# Nanobody substitutions against a Knr4/Smi1-like domain-containing protein

The target was a Knr4/Smi1-like domain-containing protein. Its site combined a helical face rich in aromatic and acidic side chains with neighbouring loops and strands.

Target sequence: MEPALCEAEVASAEEELGISLPSAYRTFLLEVGAGGAGAHYGIFPLRHDKEGWHWDEGRSYRSDNTLLAQAFPSAAERTRRQEELNAREPAEQDFPDHRSYLAAFHAWDDEWEQLDASMTAGAIHLSHQGCGYFTWLVVNGPERDTLFTDPRAADRTLEPLTAGPHRVDFGGWYLSQLTRATSEAQRGPRQLASRRRVRE

Starting nanobody: EVQLVESGGGLVQPGRSLTLSCAASGSLPGLRKMGWYRQAPGKQRELVAAIEDDETEYADSVKGRFTISRDNAKNSIYLQMNSLRPEDTALYYCARIYGFFPMARYWGQGTQVTVSS

Computed backbone of the complex, before any changes:
């Protein structure tokens, strides 16, 4: 677990990023830590360096913090944006030569980069669940202080995190991570190794 | 119009090696970020390795055993898999990776790797 931040640091991050953090997550930063250990790959730490405030998502996981001040899109808006971009895929027959087709295709392909980033506008890239699945905490818009599972690596859309019929907020999610981590530690390495041994 | 075709899978004994190939057809020259994913029966699809320009990333379970590489002239990426283990048994896919790794598009049919004695 990274050291907790002080009030001045959290306020500085909020000001620089142009957001107000959900209260349970803000309290976590102040009283528990800036991120780190947890179930799976833990919570991405909030850090400050010469480039400003950012989450340490690793080299391969780069969210665009300039989008945090925008509202998190609804499921309908996410679907509409994807369908509209898909409908504009260049067809080679519409171009006078292969080179102009490739230029159009690459421009359309680049729009997917921006579209995919926009799907999580207004949300913090909170945690890696393993296998390329992520957890997002919404900070802006009607879904504020709720979490979403991001299974886009499996070609599925963002899904609300729920516990039974209830939406999960940061506090509820964090407690569930602590419960899972405690259960795994109490089972011990021997029990995990014997399960693997049976399968080999 | 874009197609990715994986090849090179097969049945091998533990400790052996395989090289997977992914050839892109159509309009993929110069696509920046590509990767290999795998899906074992009953499990979620997981990222195995990714390459962007000269930079590579690996899942912890394969670091030091697998190597991803790219040949832009052949419009292809490769996965060299050494010291194979039974838990590497899966259907392996290549994909174009967008934005937040490992969000991906242009999945091929996959190539089966089975590691068994």
């Amino acid at each position: 677990m990274e050291p907790a931040l002080c009030e001045a640091e959290v306020a500085s991050a909020e000001e620089e990023l142009g957001i107000s953090l959900p209260s349970a997550y803000r309290t976590f930063l102040l009283e528990v830590g800036a991120g780190g250990a947890g179930a799976h790959y833990g919570i991405f730490p909030l850090r400050h360096d010469k480039e400003g405030w950012h989450w340490d998502e690793g080299r391969s996981y780069r969210s665009d913090n300039t989008l945090l001040a925008q509202a998190f899109p609804s499921a309908a808006e996410r679907t509409r944006r994807q369908e509209e971009l898909n409908a504009r895929e260049p067809a080679e027959q519409d171009f006078p030569d292969h080179r102009s087709y490739l230029a159009a295709f690459h421009a359309w392909d680049d729009e997917w980069e921006q579209l995919d980033a926009s799907m999580t506008a207004g949300a913090i890239h909170l945690s890696h669940q393993g296998c390329g699945y992520f957890t997002w905490l919404v900070v802006n818009g009607p879904e504020r202080d709720t979490l979403f599972t991001d299974p886009r690596a499996a070609d599925r859309t963002l899904e609300p995190l729920t516990a039974g019929p209830h939406r999960v907020d940061f506090g509820g999610w964090y407690l569930s991570q602590l419960t899972r981590a405690t259960s795994e530690a109490q089972r011990g390495p021997r029990q995990l190794a014997s399960r693997r041994r049976v399968r080999e | 119009e874009v197609q990715l075709v994986e090849s090179g899978g097969g049945l091998v004994q533990p400790g052996r090696s395989l090289t997977l190939s992914c050839a892109a057809s159509g309009s993929l020259p110069g696509l920046r970020k590509m990767g290999w994913y795998r899906q074992a029966p009953g499990k979620q699809r997981e990222l195995v390795a990714a390459i962007e320009d000269d930079e590579t990333e690996y899942a912890d379970s394969v670091k030091g055993r697998f190597t991803i590489s790219r040949d832009n002239a052949k419009n292809s990426i490769y996965l060299q898999m050494n010291s194979l283990r039974p838990e590497d048994t899966a259907l392996y896919y290549c994909a174009r990776i967008y934005g937040f790794f490992p969000m991906a598009r242009y999945w091929g049919q996959g190539t089966q790797v089975t590691v068994s004695s």

All structures and outcomes here came from a structural model, so they are plausible predictions that no experiment has checked. Residues are numbered sequentially along each chain, not by an antibody scheme. Every substitution was made in the binder, on the best design so far, called the baseline.

## Leucine in place of Tyr106

Tyr106 in CDR3 only grazed the target's Phe105, Trp108 and Asp109. Leucine had essentially no effect on predicted binding and was not kept. It made no steady contact, the pose shifted, and the binder's Gly99 lost its backbone hydrogen bond to target Glu113. The tyrosine probably contributed little at this stage.

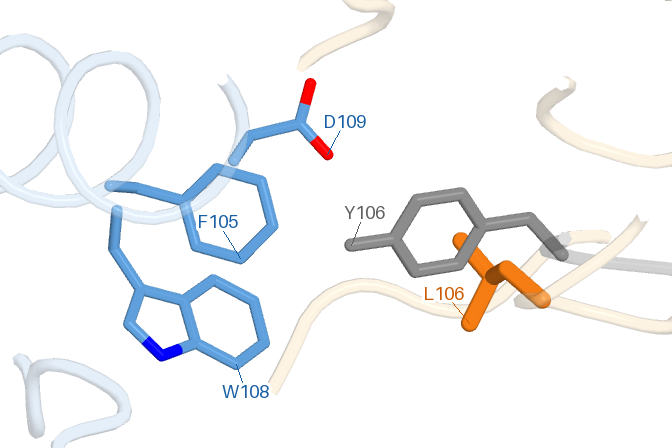
Leucine (orange) in place of Tyr106 (gray), with target Phe105, Trp108 and Asp109 in blue. Only one of the repeated predictions is pictured each time, with dashes for its possible hydrogen bonds; the text counts only contacts that most of the models share.

## Arginine in place of Glu55

Glu55 in CDR2 lay in marginal contact with target Arg59. Swapping in arginine left an about equally good binder in the model, and the baseline stood. The arginine found no lasting partner, suggesting that charge mattered little here.

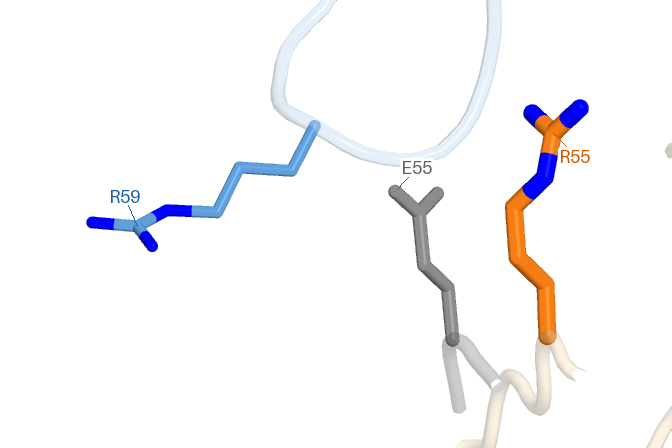
Arginine in place of Glu55, beside target Arg59.

## Asparagine in place of Phe101

Phe101 in CDR3 rested against target Tyr61. The bottom line on asparagine was greatly improved predicted binding, and this design became the baseline. Asn101 hydrogen-bonded to the target's Asp116 and Arg152, while the binder's framework Leu47 gained a backbone-to-backbone hydrogen bond with target Cys131. A small amide, able to donate and accept hydrogen bonds, likely suited these charged neighbours better than a bulky nonpolar ring.

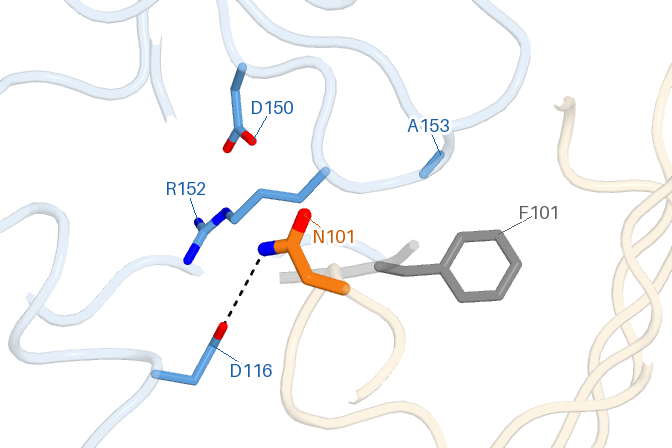
Asparagine in place of Phe101 among target Asp116, Asp150, Arg152 and Ala153, with the old binder laid onto the new pose.

## Glutamate in place of Tyr98

Tyr98 in CDR3 lay against the target's Asp109, Trp112, Glu113 and Asp116, hydrogen-bonding to Asp109. With glutamate in place, the target was predicted to be engaged far worse than by the baseline. No reliable pose emerged, but trading a ring for a negative charge beside three acidic residues plausibly cost packing and added repulsion.

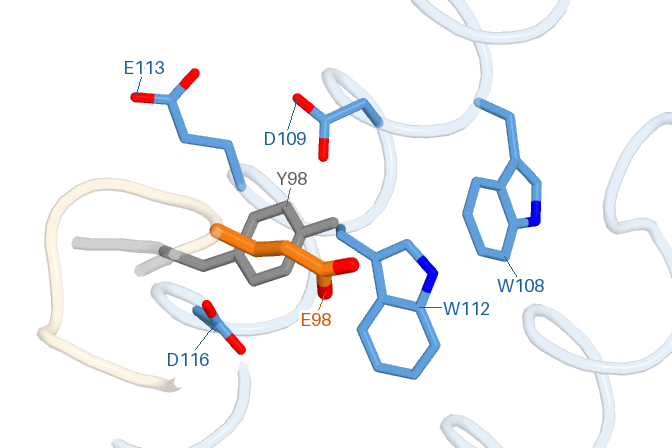
Glutamate in place of Tyr98, with target Trp108, Asp109, Trp112, Glu113 and Asp116.

## Tryptophan in place of Tyr98

Tryptophan put a larger ring where Tyr98 met that same helix. By the model's reckoning, the variant was a weaker binder than the baseline. It kept the hydrogen bond to target Asp109 and most of the packing, but not the contact with target Glu113. Hydrogen bonds from the binder's Leu47 to target Cys131 and from its Asn101 to target Arg152 also disappeared, so the extra bulk may have unsettled the fit.

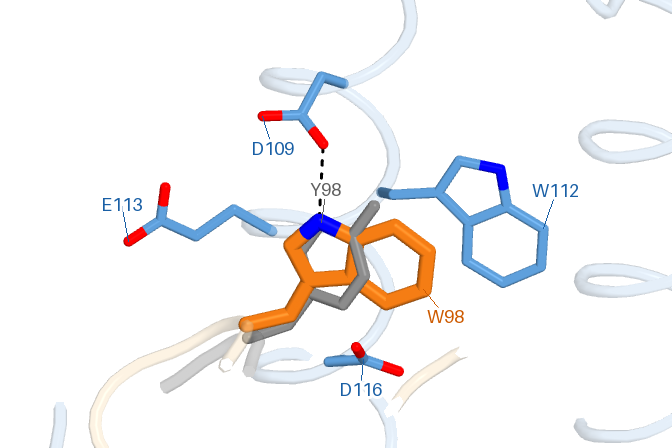
Tryptophan in place of Tyr98, with target Asp109, Trp112, Glu113 and Asp116.

## Histidine in place of Tyr98, serine in place of Arg105

This design changed Tyr98 together with CDR3's Arg105, which formed a salt bridge with target Glu89 and leaned on target Trp108 and Trp112. The pair greatly weakened predicted binding and was dropped. The binder could not be placed with confidence. Both original residues touched Trp112, so lost packing was a possible cause, though neither substitution could be blamed alone.

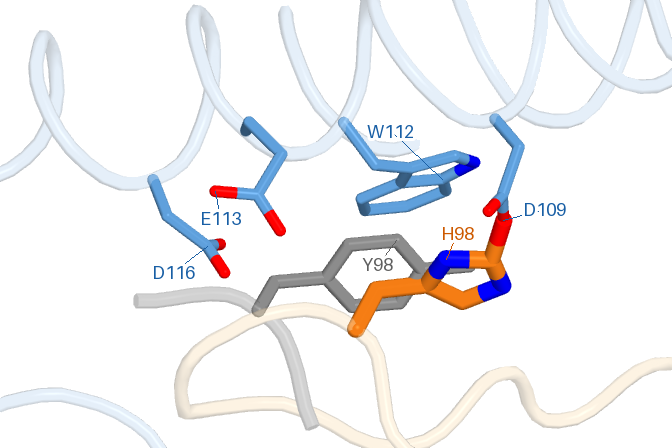
Histidine in place of Tyr98, with target Asp109, Trp112, Glu113 and Asp116.

## Tyrosine in place of Gly30

Gly30 in CDR1 had no consistent target contact. Swapping in tyrosine left predicted binding about the same, so glycine stayed. The ring merely brushed target His106, probably too lightly to matter. Elsewhere, the binder's Arg32 gained a salt bridge with target Glu113, while its Trp107 lost contact with target Asp155.

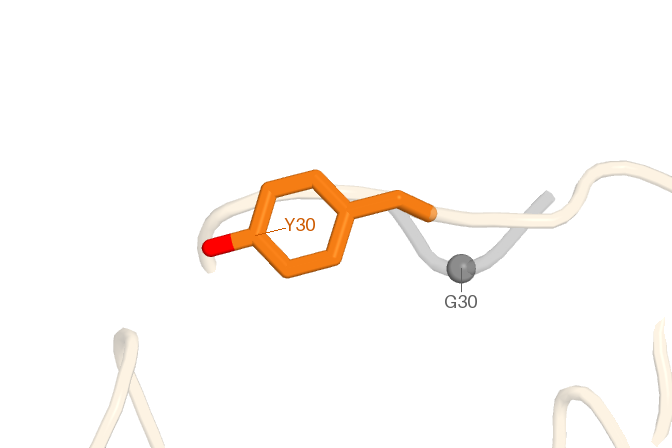
Tyrosine in place of Gly30, with the old binder laid onto the new pose and no target residue close enough to draw.

## Glycine in place of Pro102, glutamate in place of Met103

In CDR3, Pro102 sat against target Arg152 and Ala153, and Met103 against target Trp112. The bottom line on the pair was improved predicted binding, and both were carried forward.

Glu103 kept the Trp112 contact, hydrogen-bonded to target Gln82 and made a backbone hydrogen bond to target Asp116, although it lay near the like charge of target Asp155. Gly102 hardly touched the target. The binder's Gln44 and Tyr106 gained hydrogen bonds to target Tyr133 and Glu89 respectively, while its Asn101 lost both of its own. A more flexible loop may have allowed a better polar network, but the two contributions could not be separated.

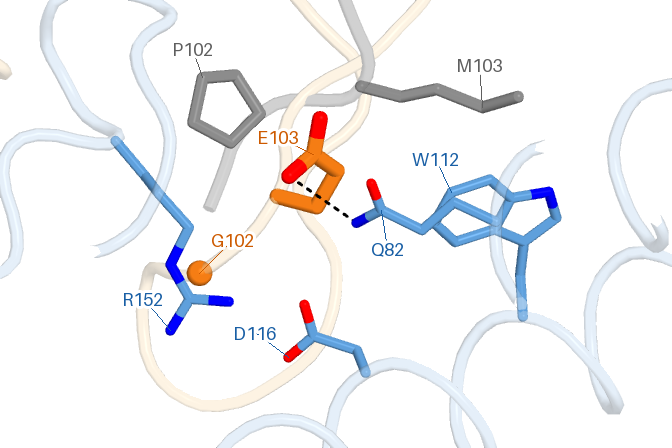
Glycine and glutamate in place of Pro102 and Met103 near target Gln82, Trp112, Asp116 and Arg152, with the old binder laid onto the new pose.

## Tyrosine in place of Arg32, leucine in place of Asn101

Arg32 in CDR1 contacted target Glu113, and Asn101 now rested on target Phe134. With tyrosine and leucine in place, modelled engagement was far worse than the baseline's. There was no trustworthy pose to inspect. A preference for polarity at position 101 would fit the earlier phenylalanine result, but removing a positive charge near the acidic helix could also have been responsible.

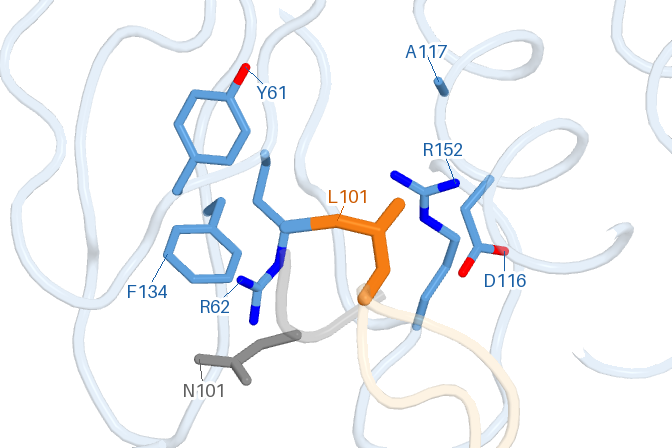
Leucine in place of Asn101, with target Tyr61, Arg62, Asp116, Ala117, Phe134 and Arg152.

## Arginine in place of Glu55, revisited

Glu55 still only skimmed target Arg59. By the model's reckoning, the arginine variant was about as good a binder as the baseline, which stayed unchanged. Arg55 again held no steady contact, consistent with a peripheral position, though the binder's Gln44 added packing against target Tyr133.

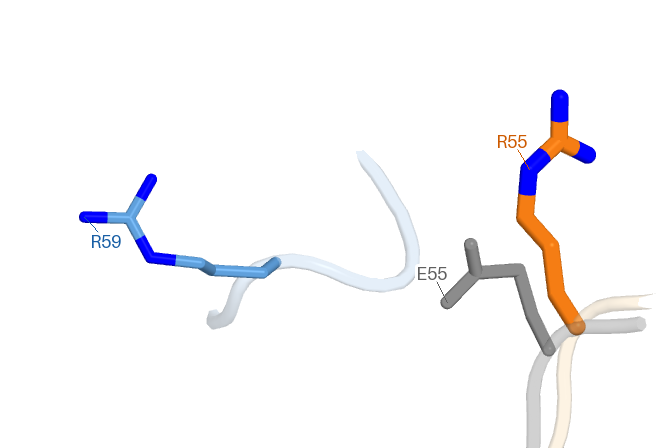
Arginine in place of Glu55, with target Arg59.

## Phenylalanine in place of Ile97, leucine in place of Tyr98

Ile97 in CDR3 scarcely reached target Glu113, whereas Tyr98 retained its packing along the helix and its hydrogen bond to target Asp109. Together the substitutions sharply weakened predicted binding and were discarded. No dependable pose was found. Leucine cannot supply tyrosine's hydrogen bond, but added bulk at position 97 may also have hurt.

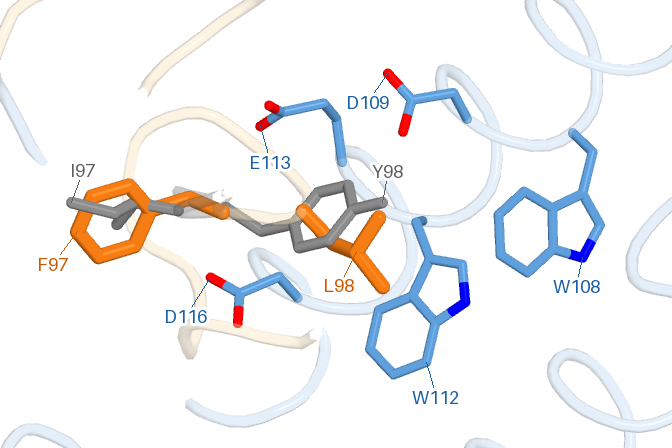
Phenylalanine and leucine in place of Ile97 and Tyr98, laid onto the earlier design's pose beside target Asp109, Trp112, Glu113 and Asp116.

## Phenylalanine in place of Tyr98, alanine in place of Gly99

This design removed the hydroxyl of Tyr98, the partner of target Asp109, and added a methyl at Gly99, whose backbone bonded to target Glu113. Swapping in both left a much weaker predicted binder, and neither was kept. The pose was uncertain, so a lost hydrogen bond, a strained loop or both remained possible explanations.

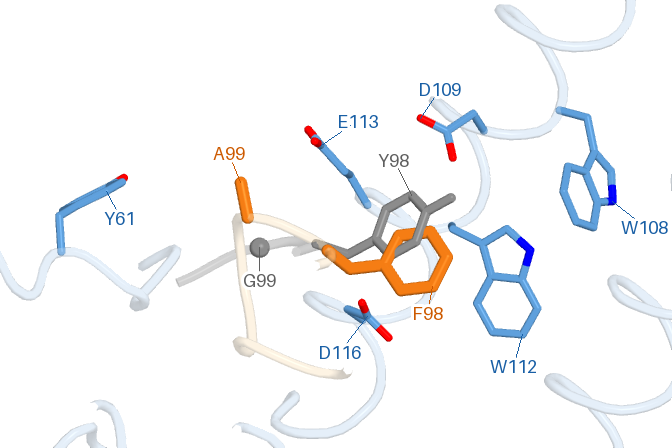
Phenylalanine and alanine in place of Tyr98 and Gly99, with target Tyr61, Asp109, Trp112, Glu113 and Asp116.

## Phenylalanine in place of Pro29

Pro29 in CDR1 touched the target's Leu102 and His106. The verdict on phenylalanine was improved predicted binding, making this the baseline. The ring settled against target Phe105. The binder's Leu28 gained a backbone hydrogen bond to target His106, and its Arg32 gained contact with that histidine and a salt bridge with target Asp109, though its Leu31 left Phe105. Aromatic packing and release of proline's backbone constraint probably helped reseat CDR1.

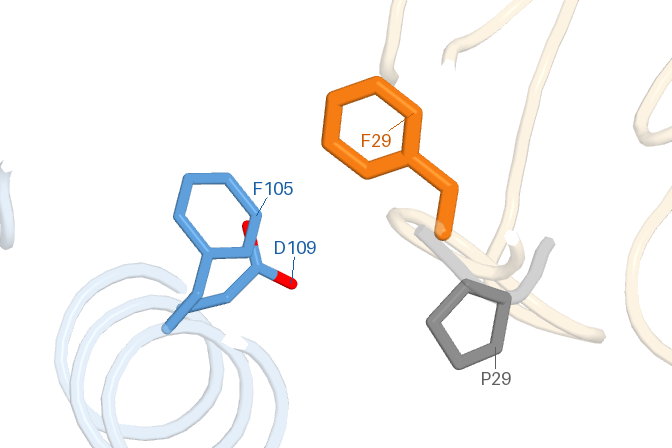
Phenylalanine in place of Pro29 near target Phe105 and Asp109, with the old binder laid onto the new pose.

## Arginine in place of Gly99

Gly99 held target Glu113 through a backbone hydrogen bond. With arginine in place, the target was predicted to be engaged far worse than by the baseline. Arg99 kept that bond and added a salt bridge to Glu113, but approached the like charge of target Arg62. The binder's Phe100 lost target Tyr61, and its Leu28 lost target Tyr101 and Phe105. Crowding and repulsion likely outweighed the new ion pair.

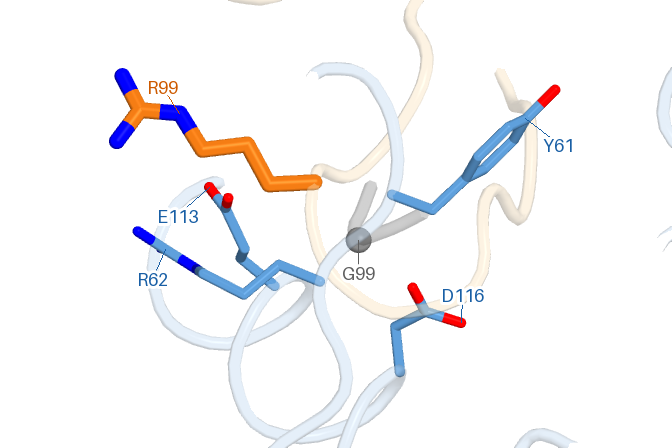
Arginine in place of Gly99, with target Tyr61, Arg62, Glu113 and Asp116.

## Leucine in place of Phe100, phenylalanine in place of Tyr106

Phe100 in CDR3 lay against target Tyr61 and Phe134, and Tyr106 hydrogen-bonded to target Glu89. By the model's reckoning, the double variant roughly matched the baseline, and it was not adopted. Leu100 contacted the target's Tyr61, Arg62, Ser63, His125 and Trp136, while Phe106 met target Phe105 and Trp108. New packing may have offset lost hydrogen bonds, including the one to Glu89.

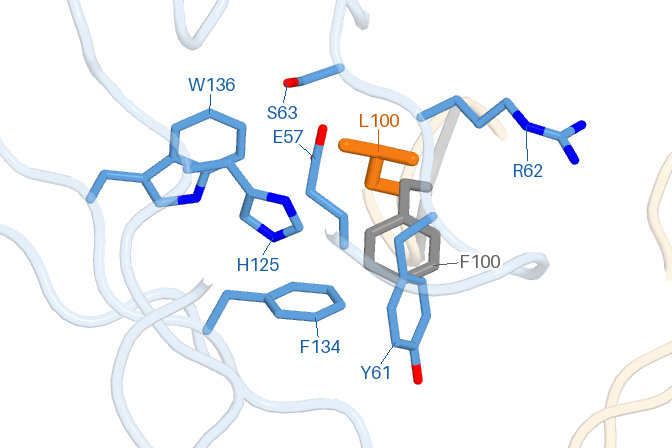
Leucine in place of Phe100, with target Tyr61, Arg62, Ser63, His125, Phe134 and Trp136.

## Phenylalanine in place of Ile97

Ile97, with its faint contact to target Glu113, was now changed alone. Phenylalanine greatly weakened predicted binding, so isoleucine stayed. The ring made the same faint contact, which did not explain the result. However, the binder's Leu28 lost its hold on target Tyr101, Phe105 and His106, suggesting that the bulk disturbed CDR1 indirectly.

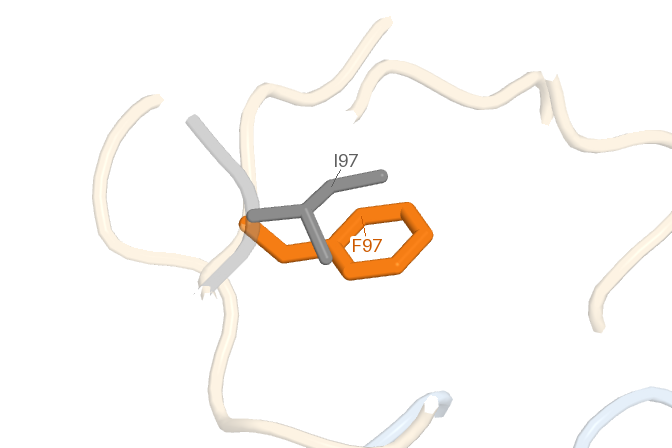
Phenylalanine in place of Ile97, with no target residue close enough to draw.

## Alanine in place of Gly99, glutamate in place of Phe100

Gly99 bonded to target Glu113, and Phe100 touched target Tyr61 and Phe134. Swapping in alanine and glutamate left a weaker predicted binder, and the baseline stood. Ala99 preserved the backbone bond, while Glu100 lay against target Arg62 and Ser63 and hydrogen-bonded to the backbone of target Asp64. Lost nonpolar packing or reduced loop freedom could have been responsible, as neither substitution was tested alone.

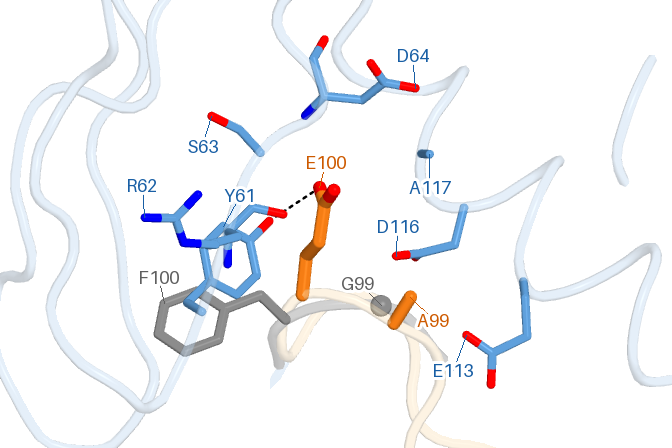
Alanine and glutamate in place of Gly99 and Phe100, with target Tyr61, Arg62, Ser63, Asp64 and Glu113.

## The design with Phe29, Asn101, Gly102 and Glu103

The best design carried phenylalanine in place of Pro29, asparagine in place of Phe101, glycine in place of Pro102 and glutamate in place of Met103. It was predicted to bind far better than the start, with a confidently modelled interface.

Final sequence: EVQLVESGGGLVQPGRSLTLSCAASGSLFGLRKMGWYRQAPGKQRELVAAIEDDETEYADSVKGRFTISRDNAKNSIYLQMNSLRPEDTALYYCARIYGFNGEARYWGQGTQVTVSS

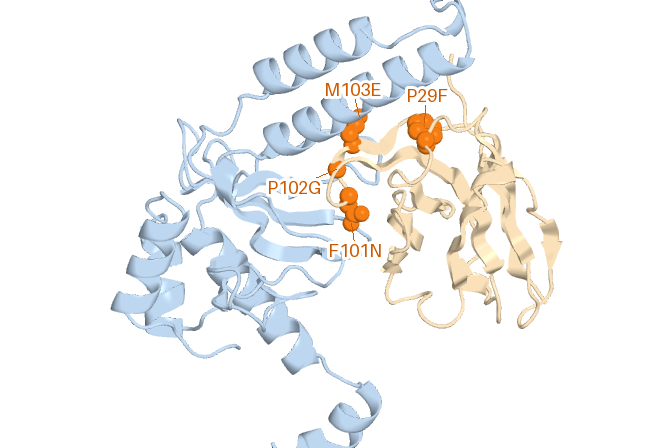
The whole final complex, with the target pale blue, the binder pale orange and side chains that differ from the start as orange spheres.

## What this target wants from a binder

The predictions favored a binder centred on the target's acidic, aromatic helix. The binder's Tyr98 lay along it, while Arg32 and Arg96 formed salt bridges across target Asp109, Asp110 and Glu113. In CDR1, an aromatic residue at 29 joined Leu28 against target Phe105. In CDR3, the model preferred a small polar residue at 101 and the Gly102–Glu103 pair, with Arg105 reaching target Glu89 and Trp112. Framework residues 44 to 46 added contacts with target Cys131 and Tyr133.

Binder positions 30, 55 and 106 tolerated the substitutions tried, and nonpolar leucine was acceptable at 100 alongside Phe106. The predictions argued against bulk at 97 and against replacing Tyr98 or Gly99, even where the new side chain offered a salt bridge. Tyrosine at 32, glutamate at 100, leucine at 101 and serine at 105 also warranted caution, although each was seen only in combination with another substitution.